# Reading swaps in a nanobody against an M28 family peptidase

The target is a bacterial M28 family peptidase, or possibly one domain of it.

Target sequence: MLVISCHSDTGFISQSLSRLENNIFHGHLDNFSGVYAVMKAYFSGKLYQDYIHIEFTWGEETDMEGAYELLKHLEKDDLVLVVDVTGTPTQKDIVIEKCKNPILKEFLYESLEGISFDLYEYCPDPVSIYDEVDVYSINCPYVCFLGIPCTGGDYNEGKVFCTEQSIESLAQAICKIAENYPSFLKKAGIKNS

Starting nanobody, numbered sequentially along the chain: QVQLVESGGGLVQAGGSLRLSCAASGRTSSLIAMGWFRQAPGKEREIVGAIALLFGITYYADSVRGRVTISRDYAQNTVYLQMNSLKPEDTAVYYCAAISRFSFRSPGPLSDADYWGQGTQVTVSS

All structures and binding effects here are inferred by computation, and none has been measured.

## 1. A52F

Swap in A52F and the binder is predicted to end up much weaker. In CDR2, the binder's A52 only grazes M39 and F43 on a target helix. With phenylalanine there, no reliable bound arrangement emerges. A ring might seem a natural partner for these hydrophobic residues, but there is probably too little room for it. The starting design remains the baseline.

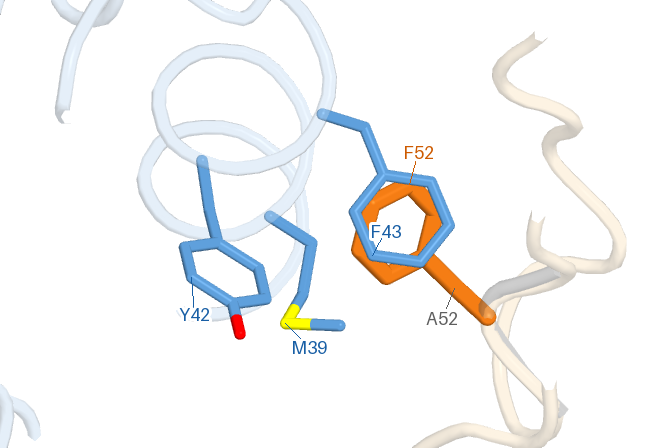
A52F laid onto the earlier pose near target M39, Y42 and F43, with the old side chain gray, the new one orange and target residues blue. In every panel, a dashed line is a polar contact in that particular model; only those that persist from model to model count as bonds in the text.

## 2. R101K

R101K is a predicted improvement. The binder's R101, in CDR3, brushes target S8 and F56, whereas lysine makes no lasting contact. The binder shifts position: its F102 now rests against target F56 and forms a backbone-to-backbone hydrogen bond with it, its S103 hydrogen-bonds to target H53, and its I32 leaves F56.

Both side chains are positive, so losing arginine's bulky tip may be what lets CDR3 settle along the target strand. K101 joins the baseline.

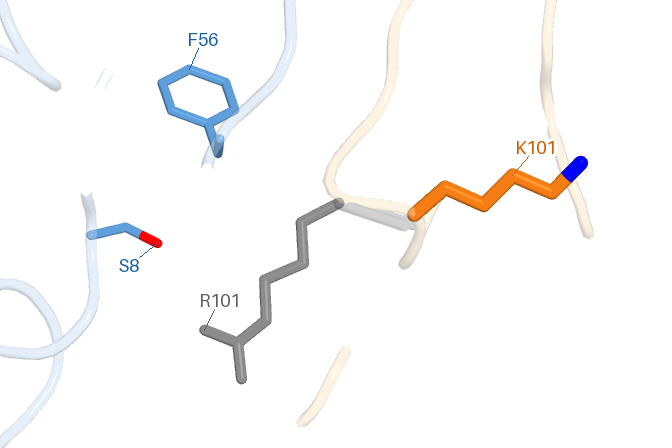
R101K with target S8 and F56.

## 3. D112L

The D112L mutant is expected to bind far less tightly than the baseline. The binder's D112, in CDR3, has no persistent contact with the target, yet replacing it leaves the complex without a dependable pose. The contacts do not explain this, though the aspartate may help shape the loop in a way that leucine cannot. D112 stays.

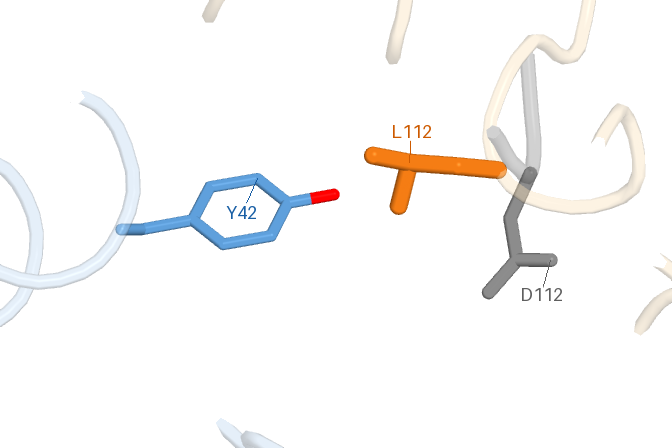
D112L laid onto the earlier pose, with target Y42.

## 4. P107L

P107L strongly destabilizes the modelled complex. The binder's P107, in CDR3, lies against Y48 in a target loop, and the leucine mutant cannot be placed on the target with confidence. Leucine keeps the nonpolar character but changes both side-chain shape and backbone freedom, and the contacts do not show which matters. The baseline keeps P107.

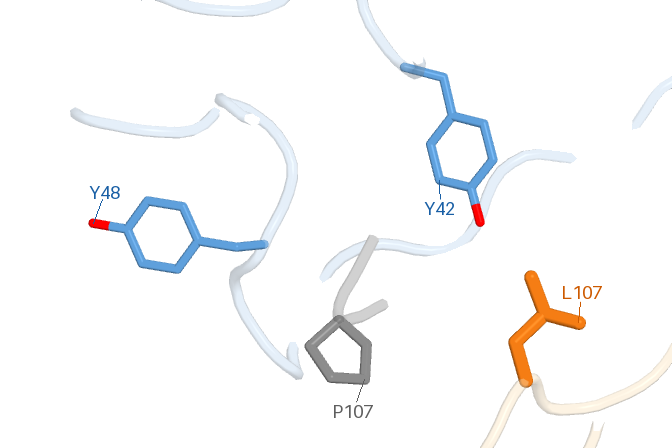
P107L laid onto the earlier pose, with target Y42 and Y48.

## 5. I99T

Relative to the baseline, I99T is predicted to bind better. Neither residue at this CDR3 position contacts the target steadily, so the changes appear elsewhere. Binder F104 comes to rest on target M39, binder P109 meets target Y42, and the backbone of binder R105 gains a hydrogen bond to Y42. Binder A33 gives up target F43, and binder P107 eases away from target Y48.

Threonine is branched like isoleucine but smaller and polar, and it may seat the loop differently from its base. T99 is carried forward alongside K101.

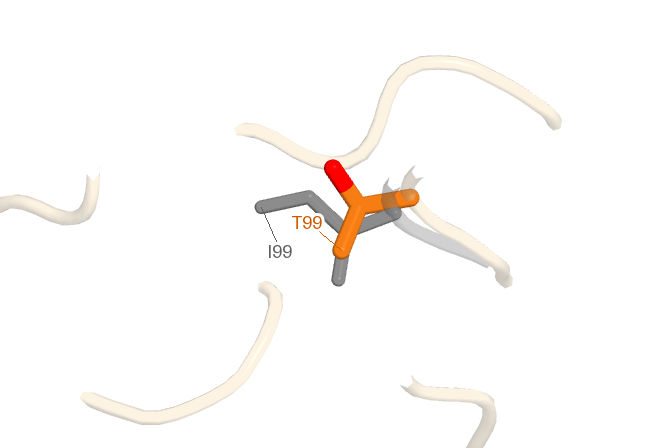
I99T, with no target residue close enough to be drawn.

## 6. S106G

With S106G, predicted binding gets much better. The binder's S106, in CDR3, hydrogen-bonds to the backbone of target Q49 and sits against target D50. Glycine surrenders both interactions and only skims target L47, Y48, Q49 and I52.

A hydrogen bond can cost more than it returns if it holds a loop awkwardly. Glycine takes minimal space and allows unusual backbone angles, either of which could help here. The baseline becomes I99T+R101K+S106G.

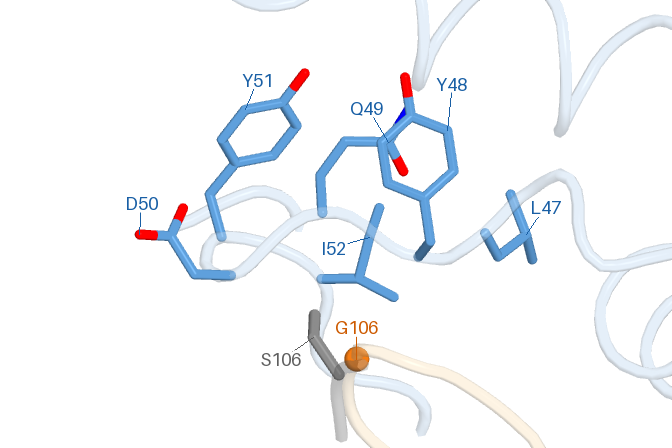
S106G with target L47, Y48, Q49, D50, Y51 and I52.

## 7. L54I

Swap in L54I and the binder is expected to hold on about as well as the baseline. The binder's L54, in CDR2, leans on target F32, and isoleucine keeps that contact while also reaching target F12. The two side chains are equally large and similarly hydrophobic, so this aromatic patch seems to accept either shape. L54 is retained.

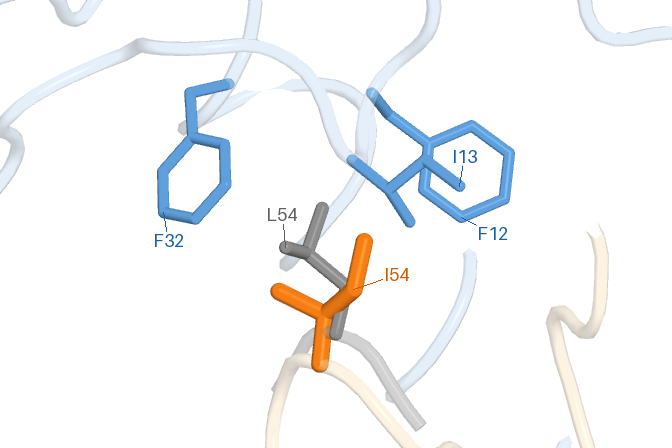
L54I with target F12, I13 and F32.

## 8. K101S

K101S is a neutral change in the prediction. Neither lysine nor serine at this binder position keeps a contact with the target. Since a short, uncharged residue serves equally well, the earlier gain from R101K probably came from removing arginine rather than from anything lysine supplies. K101 stays in the baseline.

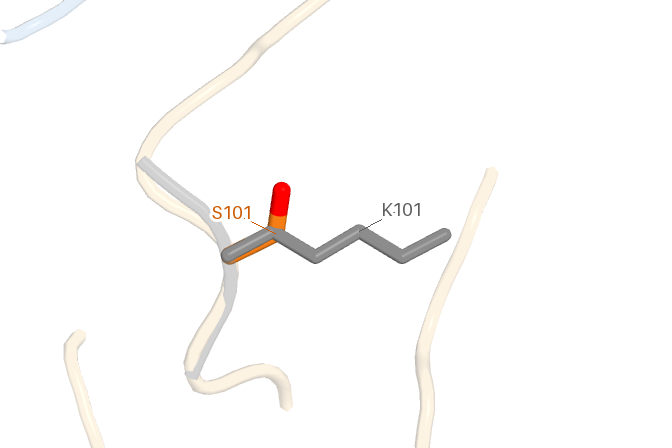
K101S, with no target residue near enough to be drawn.

## 9. S103F

The S103F mutant is predicted to bind much more weakly than the baseline. The binder's S103, in CDR3, now hydrogen-bonds to E55 on the target strand. Phenylalanine has no hydroxyl to offer and makes only glancing contact with target I54, E55 and F56.

The disturbance spreads: binder F102 loses its side-chain packing with target F56, and binder R105 and P109 lose their respective hydrogen bond and packing with target Y42. A small polar residue seems to suit the glutamate while letting the loop lie close. S103 is kept.

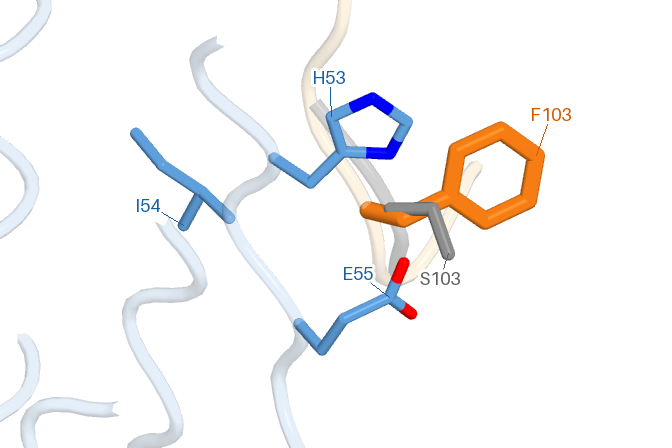
S103F with target H53, I54 and E55.

## 10. P107K

P107K leaves the modelled complex about as stable as before. In this baseline, binder P107 only brushes target L47 and Y48. Lysine similarly brushes target Y48 and D50, with no salt bridge to the aspartate, while binder Y59 loses contact with target S44.

Proline is therefore not indispensable here. Leucine's poor showing came on an earlier baseline, so the difference could reflect either the side chain or the surrounding loop. P107 remains.

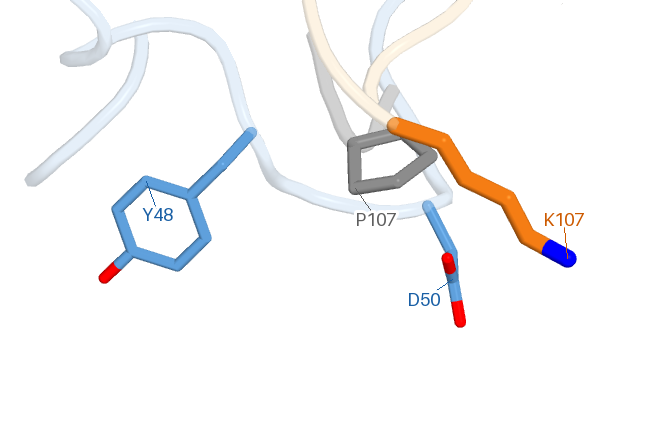
P107K with target Y48 and D50.

## 11. T99I

Compared with the baseline, T99I is likely to bind far worse, according to the prediction. This swap restores the binder's original isoleucine, and again neither residue has a steady target contact. Binder L54 loses target F32, and the backbone of binder R105 loses its hydrogen bond to target Y42.

That bond appeared with threonine and disappears without it, which supports an indirect role for position 99 in arranging CDR3. T99 stays.

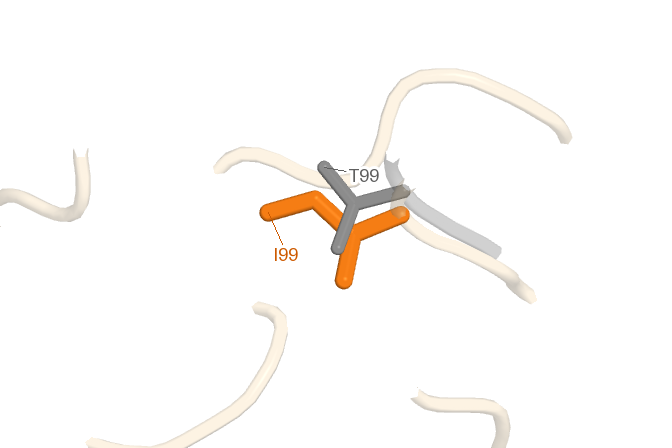
T99I, with no target residue within drawing range.

## 12. A52F

When A52F is applied to the present baseline, predicted binding gets much worse. Binder A52 now sits snugly against target F43, and phenylalanine again yields no trustworthy pose. The same result on two backgrounds suggests that CDR2 lies too close to the helix to admit a ring here. A52 is retained.

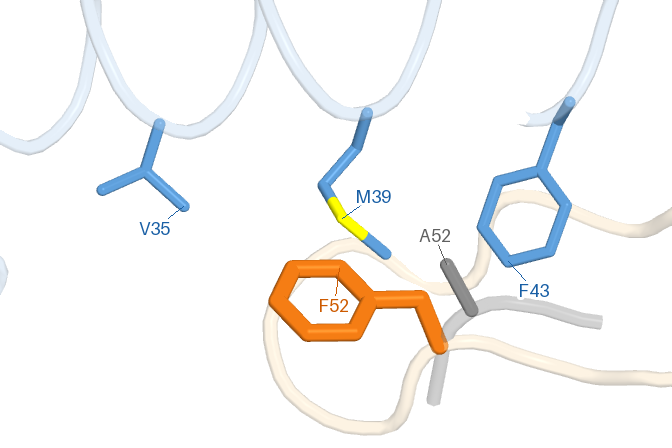
A52F with target V35, M39 and F43.

## 13. F55I

Swap in F55I and the result is a weaker binder in the model. The binder's F55, in CDR2, covers V35, Y36 and M39 on the target helix. Isoleucine keeps Y36 and M39 but no longer reaches V35. Being hydrophobic is apparently not enough, and the broad, flat ring probably covers this surface better. The baseline keeps F55.

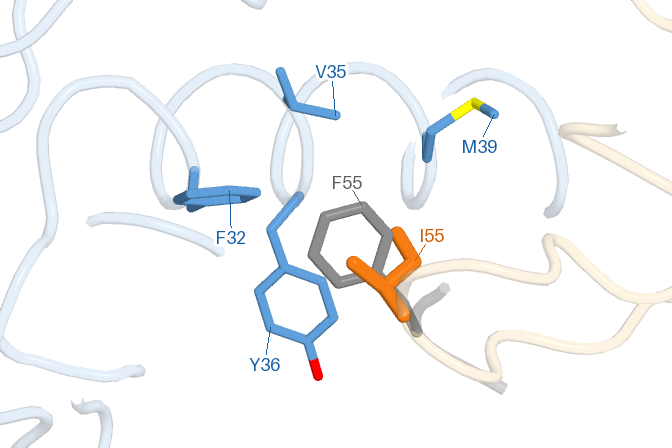
F55I with target F32, V35, Y36 and M39.

## 14. F104W

F104W is a predicted setback. The binder's F104, in CDR3, nestles between target helix residues M39 and Y42 and strand residues I54 and F56, and its backbone hydrogen-bonds to that of I54.

Tryptophan preserves the bond but trades side-chain contact with target I54 for target F43, while binder L54 loses target F32. The larger ring system may fit the hollow poorly and nudge CDR2 aside. F104 stays.

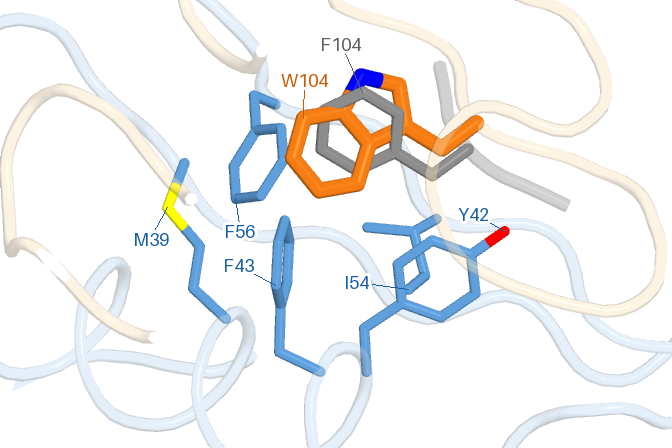
F104W with target M39, Y42, F43, I54 and F56.

## 15. I57E

The I57E mutant is expected to bind far less tightly than the baseline. The binder's I57, in CDR2, fits among Y36, M39, K40 and F43 on the target helix. With glutamate, no convincing bound pose is found. Target K40 might look like a salt-bridge partner, but the surroundings are mostly nonpolar, and burying a carboxylate there is probably too costly. I57 is kept.

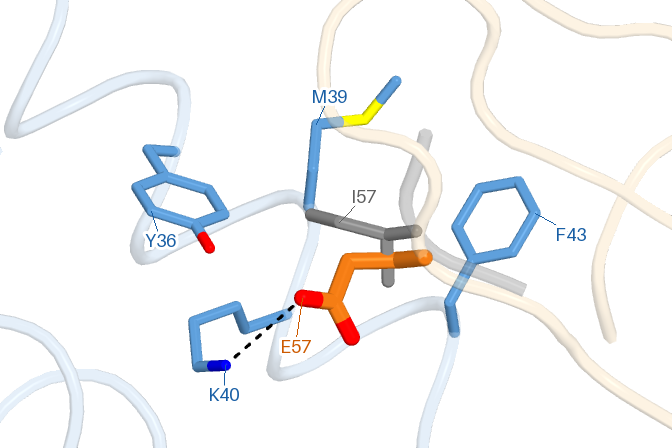
I57E laid onto the earlier pose, with target Y36, M39, K40 and F43.

## 16. G106I

G106I sharply destabilizes the predicted complex. Where binder G106 only skims target L47, Y48, Q49 and I52, isoleucine presses against all of them and against target Y42. Meanwhile, the backbone of binder R105 loses its hydrogen bond to Y42.

More contact need not mean a better fit. Both serine and isoleucine fare much worse than glycine, suggesting that this part of the loop needs glycine's compactness or flexibility. G106 remains.

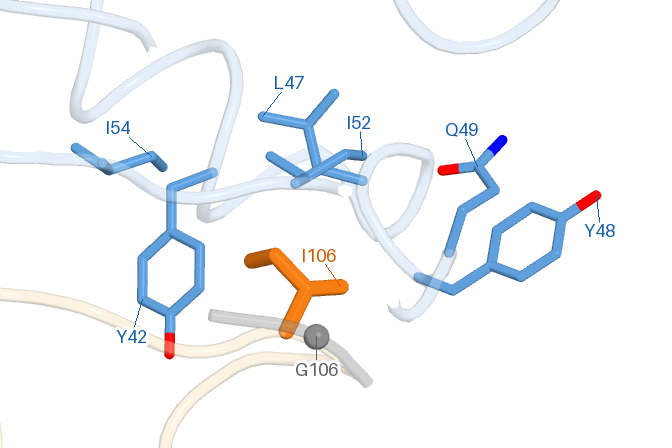
G106I with target Y42, L47, Y48, Q49, I52 and I54.

## 17. F104L

Relative to the baseline, F104L is predicted to bind about the same. Leucine keeps the packing with target Y42, I54 and F56 and the backbone bond to I54, but loses target M39. Binder R105 gains a hydrogen bond to target H53 and a salt bridge with target E55. Binder P107 settles against target Y48, while binder Y59 leaves target S44.

These gains and losses may offset one another, and the hollow seems to tolerate a smaller hydrophobic residue better than a larger one. The baseline keeps F104.

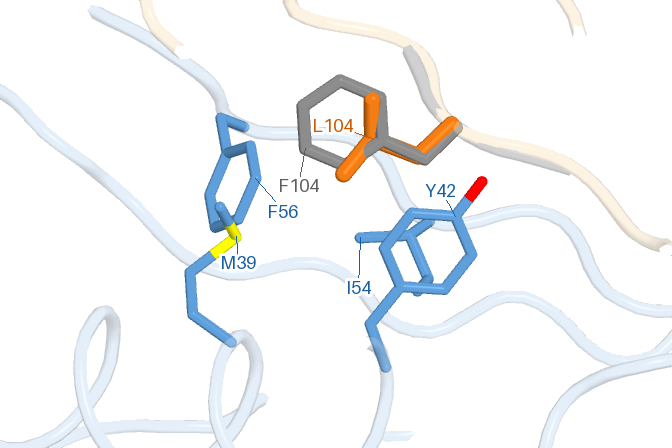
F104L with target M39, Y42, I54 and F56.

## What this target wants from a binder

The best design overall is I99T+R101K+S106G, which has a confidently modelled interface and is predicted to bind far better than the start.

Final sequence: QVQLVESGGGLVQAGGSLRLSCAASGRTSSLIAMGWFRQAPGKEREIVGAIALLFGITYYADSVRGRVTISRDYAQNTVYLQMNSLKPEDTAVYYCAATSKFSFRGPGPLSDADYWGQGTQVTVSS

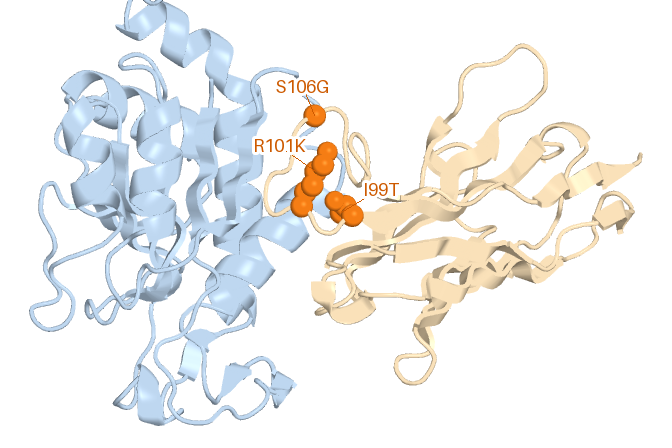
The whole final complex, with the target pale blue, the binder pale orange and the side chains that differ from the start as orange spheres.

The predictions favor a hydrophobic CDR2 surface against the target helix from F32 to S44. On the binder, that means a small alanine at 52, leucine or isoleucine at 54, phenylalanine at 55 and a nonpolar isoleucine at 57. Binder A50 and Y59 also cover target F43, although neither is varied here.

In CDR3, they favor a loop that follows the target strand, with the backbones of binder F102 and F104 bonded to those of target F56 and I54. Position 103 suits a small hydrogen-bonding residue facing target E55, and 104 suits phenylalanine or leucine. Target Y42 anchors the rest of the loop through hydrogen bonds to the backbones of binder R105 and G108 and packing with binder P109.

Binder residues with little or no target contact matter too: the predictions prefer threonine at 99, lysine or serine at 101, glycine at 106 and aspartate at 112. They argue against bulky rings at 52 and 103, isoleucine at 55 or 99, a negative charge at 57, tryptophan at 104 and a side chain at 106. They also warn against leucine at 107 or 112, each tried only on an early baseline.